# Antibody substitutions against an Arabidopsis Gnk2-homologous domain

The target is the Gnk2-homologous domain of putative cysteine-rich repeat secretory protein 37 from Arabidopsis thaliana. Its site spans a helical face, a strand and nearby loops, mixing charged and aromatic side chains.

Target sequence: YLNHKCLVSQGKYRPGDKYEDNLNFLTREVLSYNFPTGFIHISYGEAPSFVAIILQCRGDSYDSKCLSCYATALSGLRRRCQRNKGRVIWYDQCFLFINSIRS

The binder is an antibody Fv, starting from: VH: QVQLVQSGAEVKKPGASVKVSCKASGYTSDDEMFHWVRQAPGQGLEWMGRIIMQADLIKYAPRLQDRVTMTRDTSTSTVYMELSSLRSEDTAVYYCARFDANDDDSKDVWGQGTTVTVSS VL: DVVMTQSPLSLPVTLGQPASISCKSSQSLDDDDGRVYLNWFQQRPGQSPRRLIYKGSNLDSGVPDRFSGSGSGTDFTLKISRVEAEDVGVYYCMQHTMSWLTFGQGTRLEIK

Backbone model:
Amino acid sequence: YLNHKCLVSQGKYRPGDKYEDNLNFLTREVLSYNFPTGFIHISYGEAPSFVAIILQCRGDSYDSKCLSCYATALSGLRRRCQRNKGRVIWYDQCFLFINSIRS
Amino acid sequence: QVQLVQSGAEVKKPGASVKVSCKASGYTSDDEMFHWVRQAPGQGLEWMGRIIMQADLIKYAPRLQDRVTMTRDTSTSTVYMELSSLRSEDTAVYYCARFDANDDDSKDVWGQGTTVTVSS
Amino acid sequence: DVVMTQSPLSLPVTLGQPASISCKSSQSLDDDDGRVYLNWFQQRPGQSPRRLIYKGSNLDSGVPDRFSGSGSGTDFTLKISRVEAEDVGVYYCMQHTMSWLTFGQGTRLEIK
Repeated sequence: YLNHKCLVSQGKYRPGDKYEDNLNFLTREVLSYNFPTGFIHISYGEAPSFVAIILQCRGDSYDSKCLSCYATALSGLRRRCQRNKGRVIWYDQCFLFINSIRS
Repeated sequence: QVQLVQSGAEVKKPGASVKVSCKASGYTSDDEMFHWVRQAPGQGLEWMGRIIMQADLIKYAPRLQDRVTMTRDTSTSTVYMELSSLRSEDTAVYYCARFDANDDDSKDVWGQGTTVTVSS
Repeated sequence: DVVMTQSPLSLPVTLGQPASISCKSSQSLDDDDGRVYLNWFQQRPGQSPRRLIYKGSNLDSGVPDRFSGSGSGTDFTLKISRVEAEDVGVYYCMQHTMSWLTFGQGTRLEIK
């Protein structure tokens, strides 16, 4: 663990709302991807329930190491930024950014 | 008022490919989840995969991933399923469907089905 | 792979009587937050399927309230409180806990 940030300006989602459904869908979708570059950027939904996920692993982390860091990052964000729509966490092996704003 | 209209019936020989189209009308959202489901005569439903129109997120059933390709054309609101190296056991009705398994914000919509017959 | 097993595969029922269909999964369909990743579908003779139940127990829009879904973990049940003639067809459970979906084999409901 290096650092985290809860992006308060993006607001929070409520249990059972569409944002949470889309978040759960996307967080599981990441698990099925191969990361030859250690990077993924995927998104789903429409405002106000839009979700985007960016995962960047270190260049020497791939496959199981990258997925292991991802699982740790998800757990870290649940503890530190409960239900914030925008949140980011940094570890030695990866960073994970969850965003509600379409760029 | 949403409708899914599929292309017509196909008769193919073993080893050929088939491409089925599914045109959506009445949609106001581009991030819709479309599924392909087939049903062999007298058999149950088999999920083949899904594609998300604008996000281009594609997932195939593991049993079919080497032979199935799904594509989309956002300008015509059409999704496609192509199955290659056809075998007699691929004879089925092929459905396209729009639904998000996680909620009911929009009612599930199914195409009329496309019969694909694979025979020598 | 998540295997979905339905029982019975054939279910003859007298009009006006209840019906119950079982679906068992090879893995839990619950997440840590108690969300249930199970849908039920109905396919009437000669028609495309339609969804009846989502999230294990929620009736989809336009589905009669004589249908109900229950269960958690690996064991799920679809019930019809009073079977009507229009309920004839095949019923499928479907899991969506992973990136891909799996249907059960189906249960054919028929009127005695």

All structures and binding effects here are computed predictions, not laboratory measurements. Binder residues carry HC (heavy chain) or LC (light chain), and unprefixed residues belong to the target. Numbering is sequential along each chain rather than by an antibody scheme.

1. LC Y37N is predicted to be a large step back from the starting design. This CDR-L1 tyrosine lies against target R28, and the mutant cannot be placed reliably on the target. Asparagine is probably too small to replace the ring.

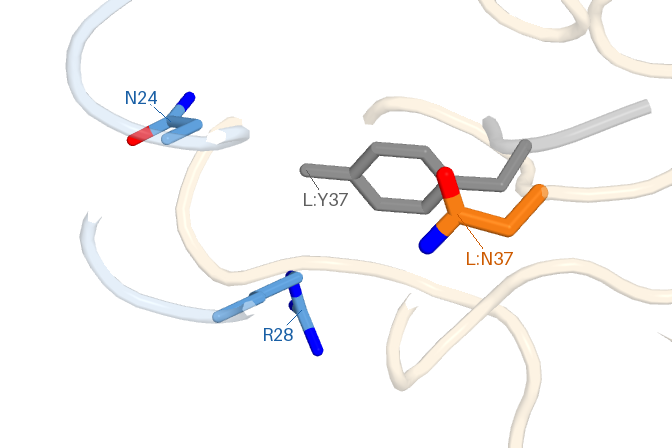
LC Y37N near target N24 and R28, with the old side chain gray, the new one orange and target residues blue. Each close-up shows one of several predicted models, with close polar atoms joined by dashes; the description keeps to bonds found in a majority of the models.

2. For LC Y37R, the prediction is much weaker binding than at the start. Again no dependable complex emerges. Arginine has reach, but would put a positive charge beside target R28. Both replacements remove the aromatic face, which may be what matters.

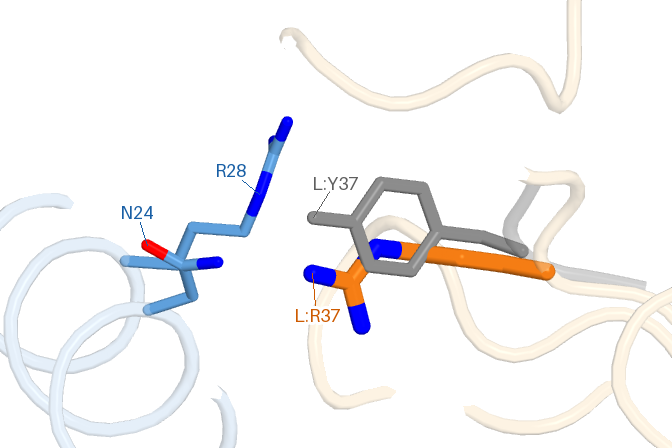
LC Y37R beside target N24 and R28.

3. LC T97Y helps predicted binding and is carried forward. This CDR-L3 position makes a backbone hydrogen bond to target R28 with either side chain. Elsewhere, HC D31 no longer sits close to the like charge of target E46, but the local contacts do not explain the gain.

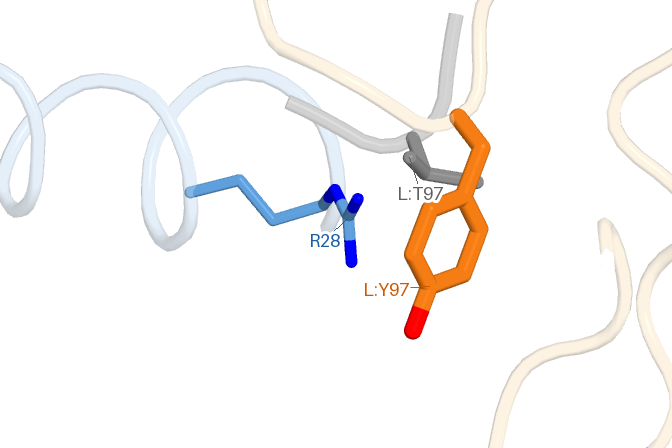
LC T97Y with target R28.

4. The HC K59Q/LC R35S/LC Y37W mutant is expected to bind far less tightly than the best design so far. Beforehand, HC K59 hydrogen-bonds to target S32, LC R35 forms a salt bridge with E20, and LC Y37 grazes N24 and R28. The mutant has no trustworthy placement, and the blame cannot be divided.

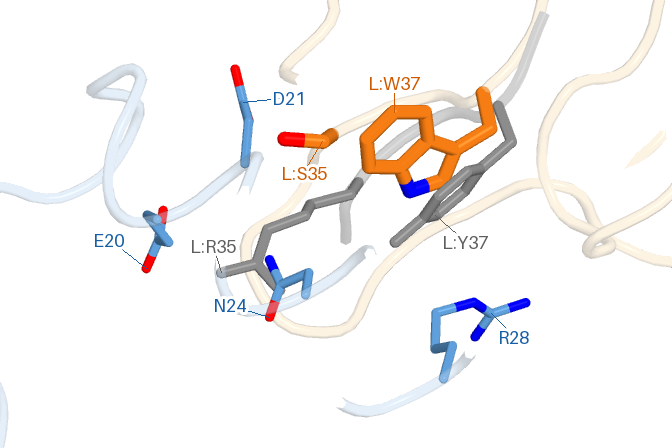
LC R35S/LC Y37W laid onto the earlier pose, with target E20, D21, N24 and R28.

5. HC A101W is a predicted regression. The CDR-H3 alanine has no stable target contact, whereas tryptophan rests on target F25. LC D32 gains a salt bridge to R78, and a like-charge approach between HC D103 and D21 disappears as the one between HC D31 and E46 returns. These contacts leave the loss unexplained, though the bulk may strain the loop.

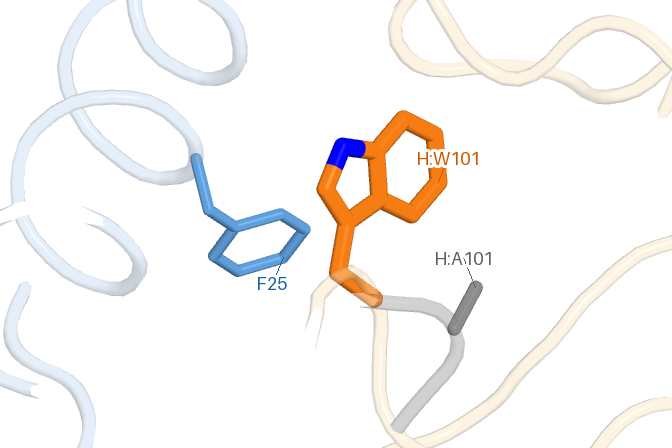
HC A101W with target F25.

6. With HC I52L/LC Y97N/LC S99K, modelled binding weakens. LC N97 adds a hydrogen bond to target R28, and LC K99 leans on S32. In CDR-H2, HC L52 keeps contact with Y44 but loses F25, as does HC R50. Poorer cover of F25 or removal of LC Y97 could be responsible.

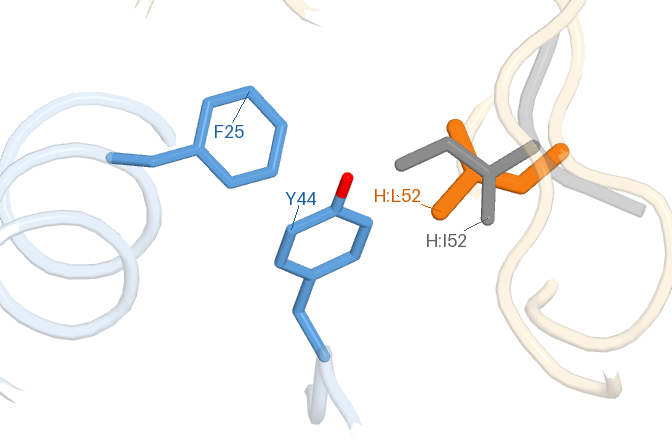
HC I52L beside target F25 and Y44.

7. HC R50M badly hurts predicted binding. The CDR-H2 arginine lies against target F25 and forms a salt bridge with E29, and without it the complex is uncertain. Methionine could supply hydrophobic contact but no charge, suggesting that the ion pair matters.

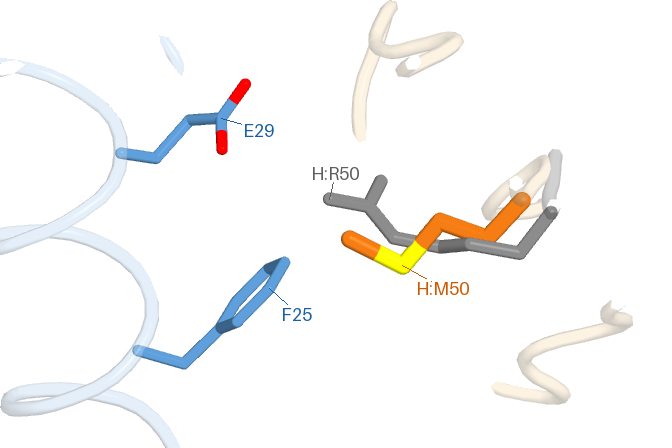
HC R50M with target F25 and E29.

8. The LC K55M mutant is expected to bind much less tightly than the best design so far. This CDR-L2 lysine pairs with target D21, and the mutant finds no convincing binding mode. Methionine is similar in size, so the missing charge is the likely cause.

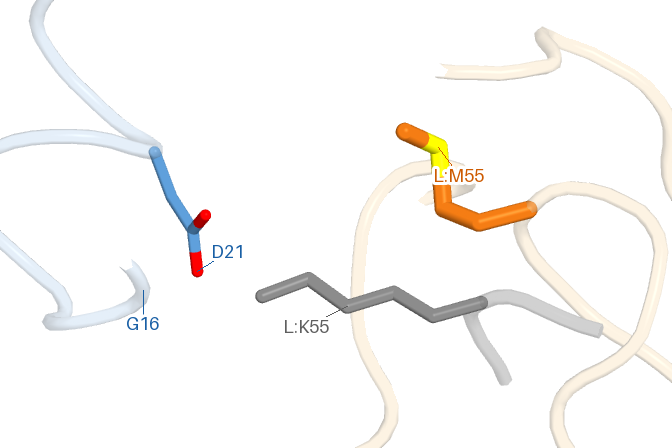
LC K55M near target G16 and D21.

9. HC S29A/HC M33Q/HC A55F is a predicted improvement and becomes the best design so far. HC A29 gives up serine's hydrogen bond to target E46. In CDR-H1, HC Q33 preserves methionine's packing against F25 and Y44 and hydrogen-bonds to Y44, while HC D100 loses its own bond to that tyrosine. In CDR-H2, HC F55 spreads over S43, Y44 and G45, where alanine only brushed S43. Fuller cover of the strand plausibly helps, although no substitution is tested alone.

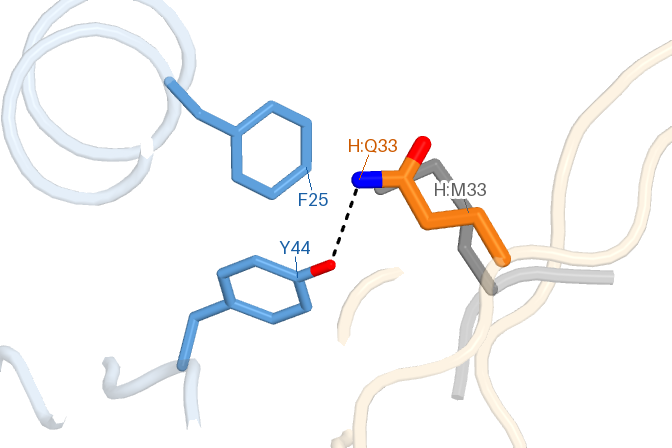
HC M33Q with target F25 and Y44.

10. For HC F55L/HC D104E/LC S99E, computed binding drops sharply. HC F55 had covered target S43 to G45, LC S99 had hydrogen-bonded to S32, and HC D104 had no lasting contact. The mutant's placement is unreliable, so the lost ring and a new acid near target E29 are only suspects.

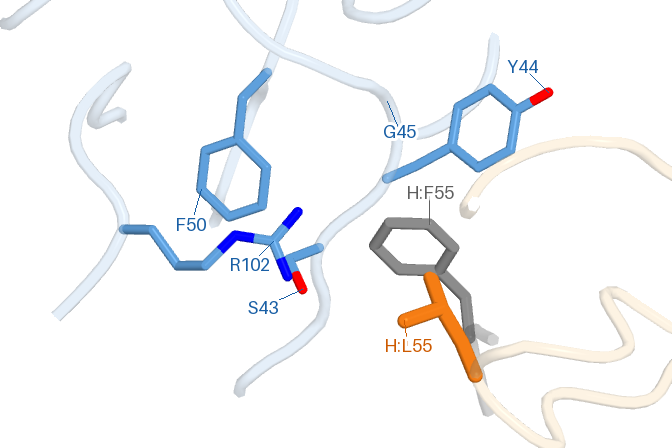
HC F55L laid onto the earlier pose, with target S43, Y44, G45, F50 and R102.

11. HC E32D/LC D33N/LC Y97F leaves predicted binding about the same and is not kept. Neither acid at HC 32 steadily engages the target. LC N33 sheds both a salt bridge to target R78 and a repulsion from E20, which may cancel. LC F97 retains the backbone hydrogen bond and packing that tyrosine now makes with R28, so the hydroxyl looks dispensable.

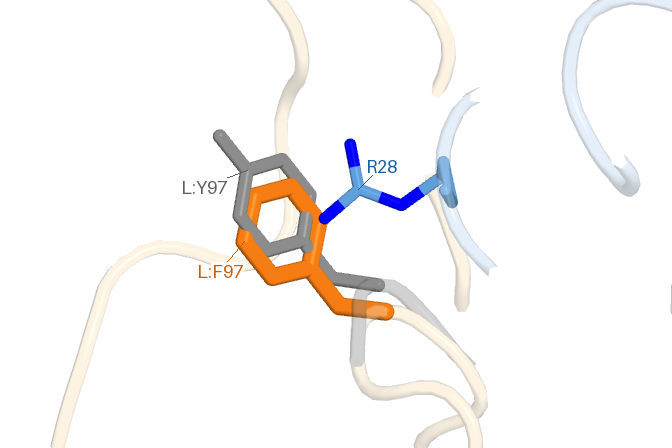
LC Y97F beside target R28.

12. The HC D31W/HC R50Y/HC F55W mutant is expected to bind far more weakly. It has no credible docked structure. It removes the arginine that pairs with target E29 and puts tryptophans where HC D31 and HC F55 already fit against Y44 and G45. The lost charge could suffice, judging from HC R50M, and crowding may add to it.

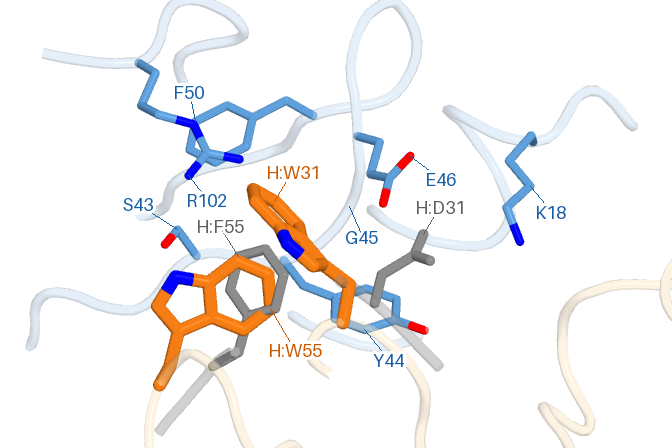
HC D31W/HC F55W laid onto the earlier pose, with target residues including S43, Y44, G45 and E46.

13. HC D30S/HC I52V/LC S99A is a predicted advance, and all three substitutions are carried forward. In CDR-H1, HC S30 keeps the backbone hydrogen bond to target E46 and trades aspartate's packing and repulsion for a further hydrogen bond. HC V52 holds Y44 but releases F25, so that contact is evidently not essential. LC A99 exchanges a hydrogen bond to S32 for packing against E29, which HC L57 now also touches. Relief at E46 is an attractive explanation, but is not isolated.

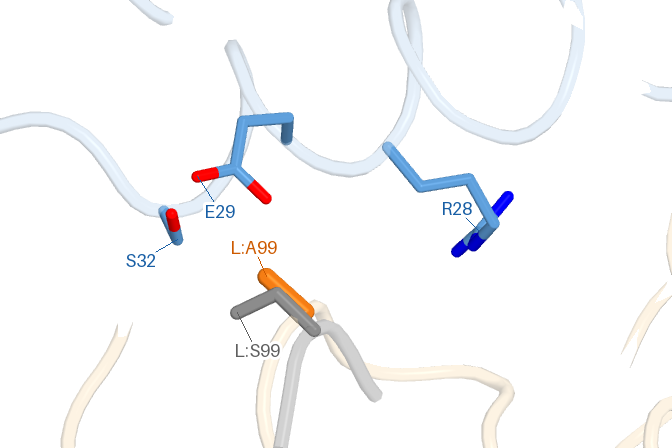
LC S99A with target R28, E29 and S32.

14. With HC A101W/LC D32F/LC R35I, predicted binding weakens relative to the best design so far. HC W101 reaches target F25, and LC F32 settles against R78, which aspartate only skimmed. LC I35 touches E20 but cannot keep arginine's salt bridge. The bridge from HC D103 to K18 and the backbone bond from LC Y97 to R28 also go. The added packing and a new bridge from LC D31 to R28 apparently cannot compensate.

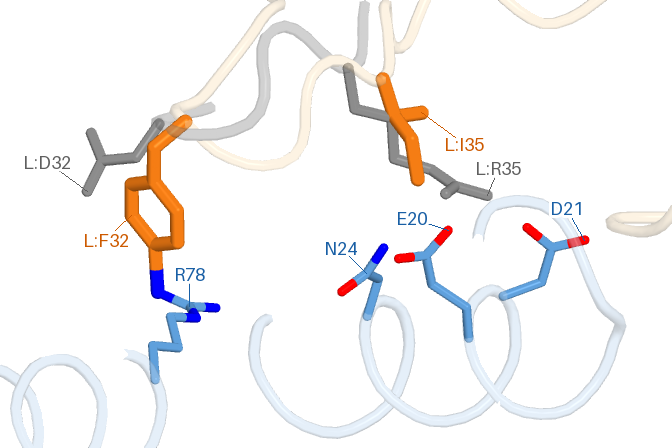
LC D32F/LC R35I with target E20, D21, N24 and R78.

15. HC A101W/LC D32F/LC H96E hurts modelled binding. LC F32 again meets target R78, while HC W101 and LC E96, at previously unengaged positions, only graze D21 and R28 respectively. R28 gains a hydrogen bond from LC Y37 but loses its packing with LC Y97. HC D100 and HC D103 both lose their salt bridges to K18, a likely cost.

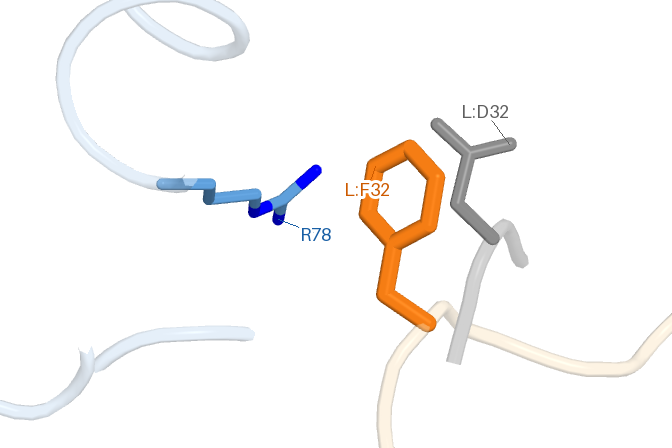
LC D32F beside target R78.

16. The HC A101W/LC D33N/LC M98I mutant is expected to bind less tightly. HC W101 contacts target F25, LC N33 removes a like charge near E20, and LC 98 has no steady contact either way. However, salt bridges vanish between HC D103 and K18, LC R35 and E20, and LC K55 and D21, which probably outweighs any benefit.

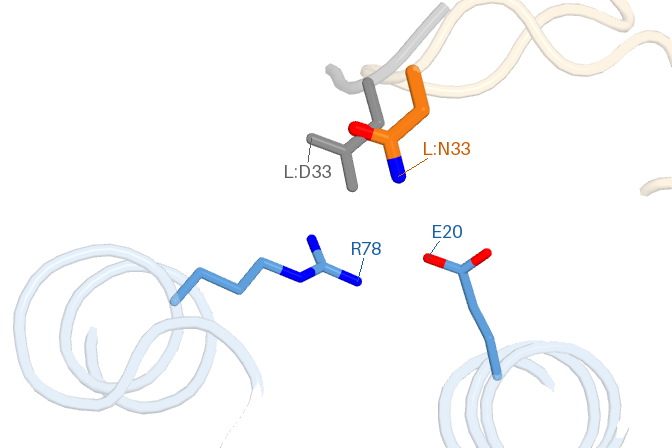
LC D33N with target E20 and R78.

17. LC W100P is a large predicted setback. The CDR-L3 tryptophan only brushes target S32, and proline makes no persistent contact. Yet HC L57 loses its packing with E29, and LC K55 its bridge to D21. The tryptophan may support the loop or the pairing of the two chains, so that replacing it shifts distant contacts.

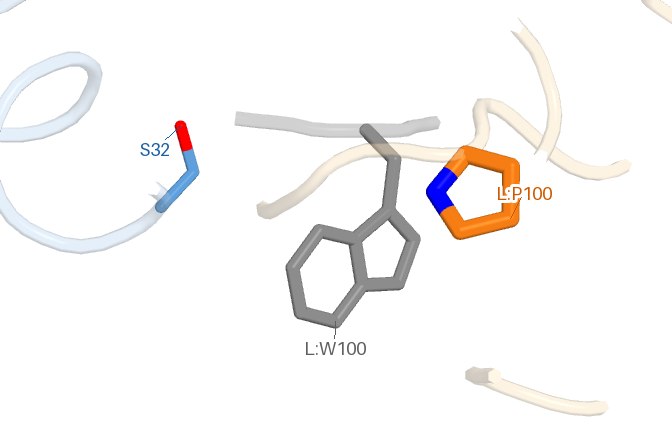
LC W100P near target S32.

The best design overall is mutant 13, which carries HC S29A/D30S/M33Q/I52V/A55F and LC T97Y/S99A. It is predicted to bind far better than the start, with a confidently modelled interface.

Final sequence: VH: QVQLVQSGAEVKKPGASVKVSCKASGYTASDEQFHWVRQAPGQGLEWMGRIVMQFDLIKYAPRLQDRVTMTRDTSTSTVYMELSSLRSEDTAVYYCARFDANDDDSKDVWGQGTTVTVSS VL: DVVMTQSPLSLPVTLGQPASISCKSSQSLDDDDGRVYLNWFQQRPGQSPRRLIYKGSNLDSGVPDRFSGSGSGTDFTLKISRVEAEDVGVYYCMQHYMAWLTFGQGTRLEIK

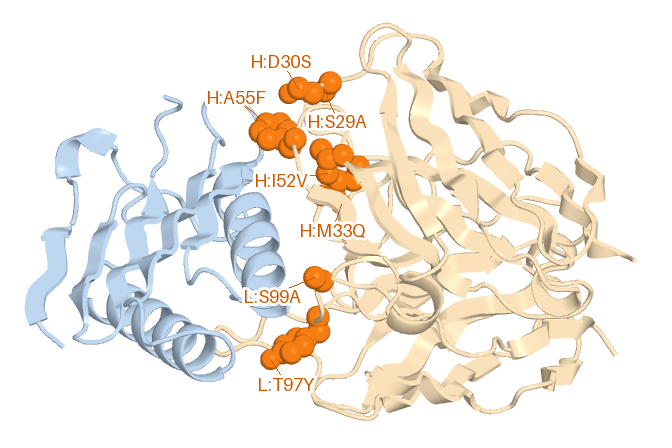
The final complex, with the target pale blue, the binder pale orange and side chains that differ from the start as orange spheres.

The predictions favor complementary charges along the target helix. The clearest cases are HC R50 against E29 and LC K55 against D21, supported by LC R35 against E20 and by HC D100 and HC D103 against K18. Beside target R28, they favor tyrosine at LC 37 and an aromatic ring at LC 97.

Around target F25 and Y44, the favored combination is glutamine at HC 33, a compact hydrophobe at HC 52, phenylalanine at HC 55 and leucine at HC 57. Serine at HC 30 suits E46, and alanine at LC 99 fits against E29. The substitutions among these are supported only as groups.

The predictions argue against neutralizing HC R50 or LC K55, putting tryptophan at HC 101 or proline at LC 100, and adding hydrophobic contact at the expense of the helix's salt bridges.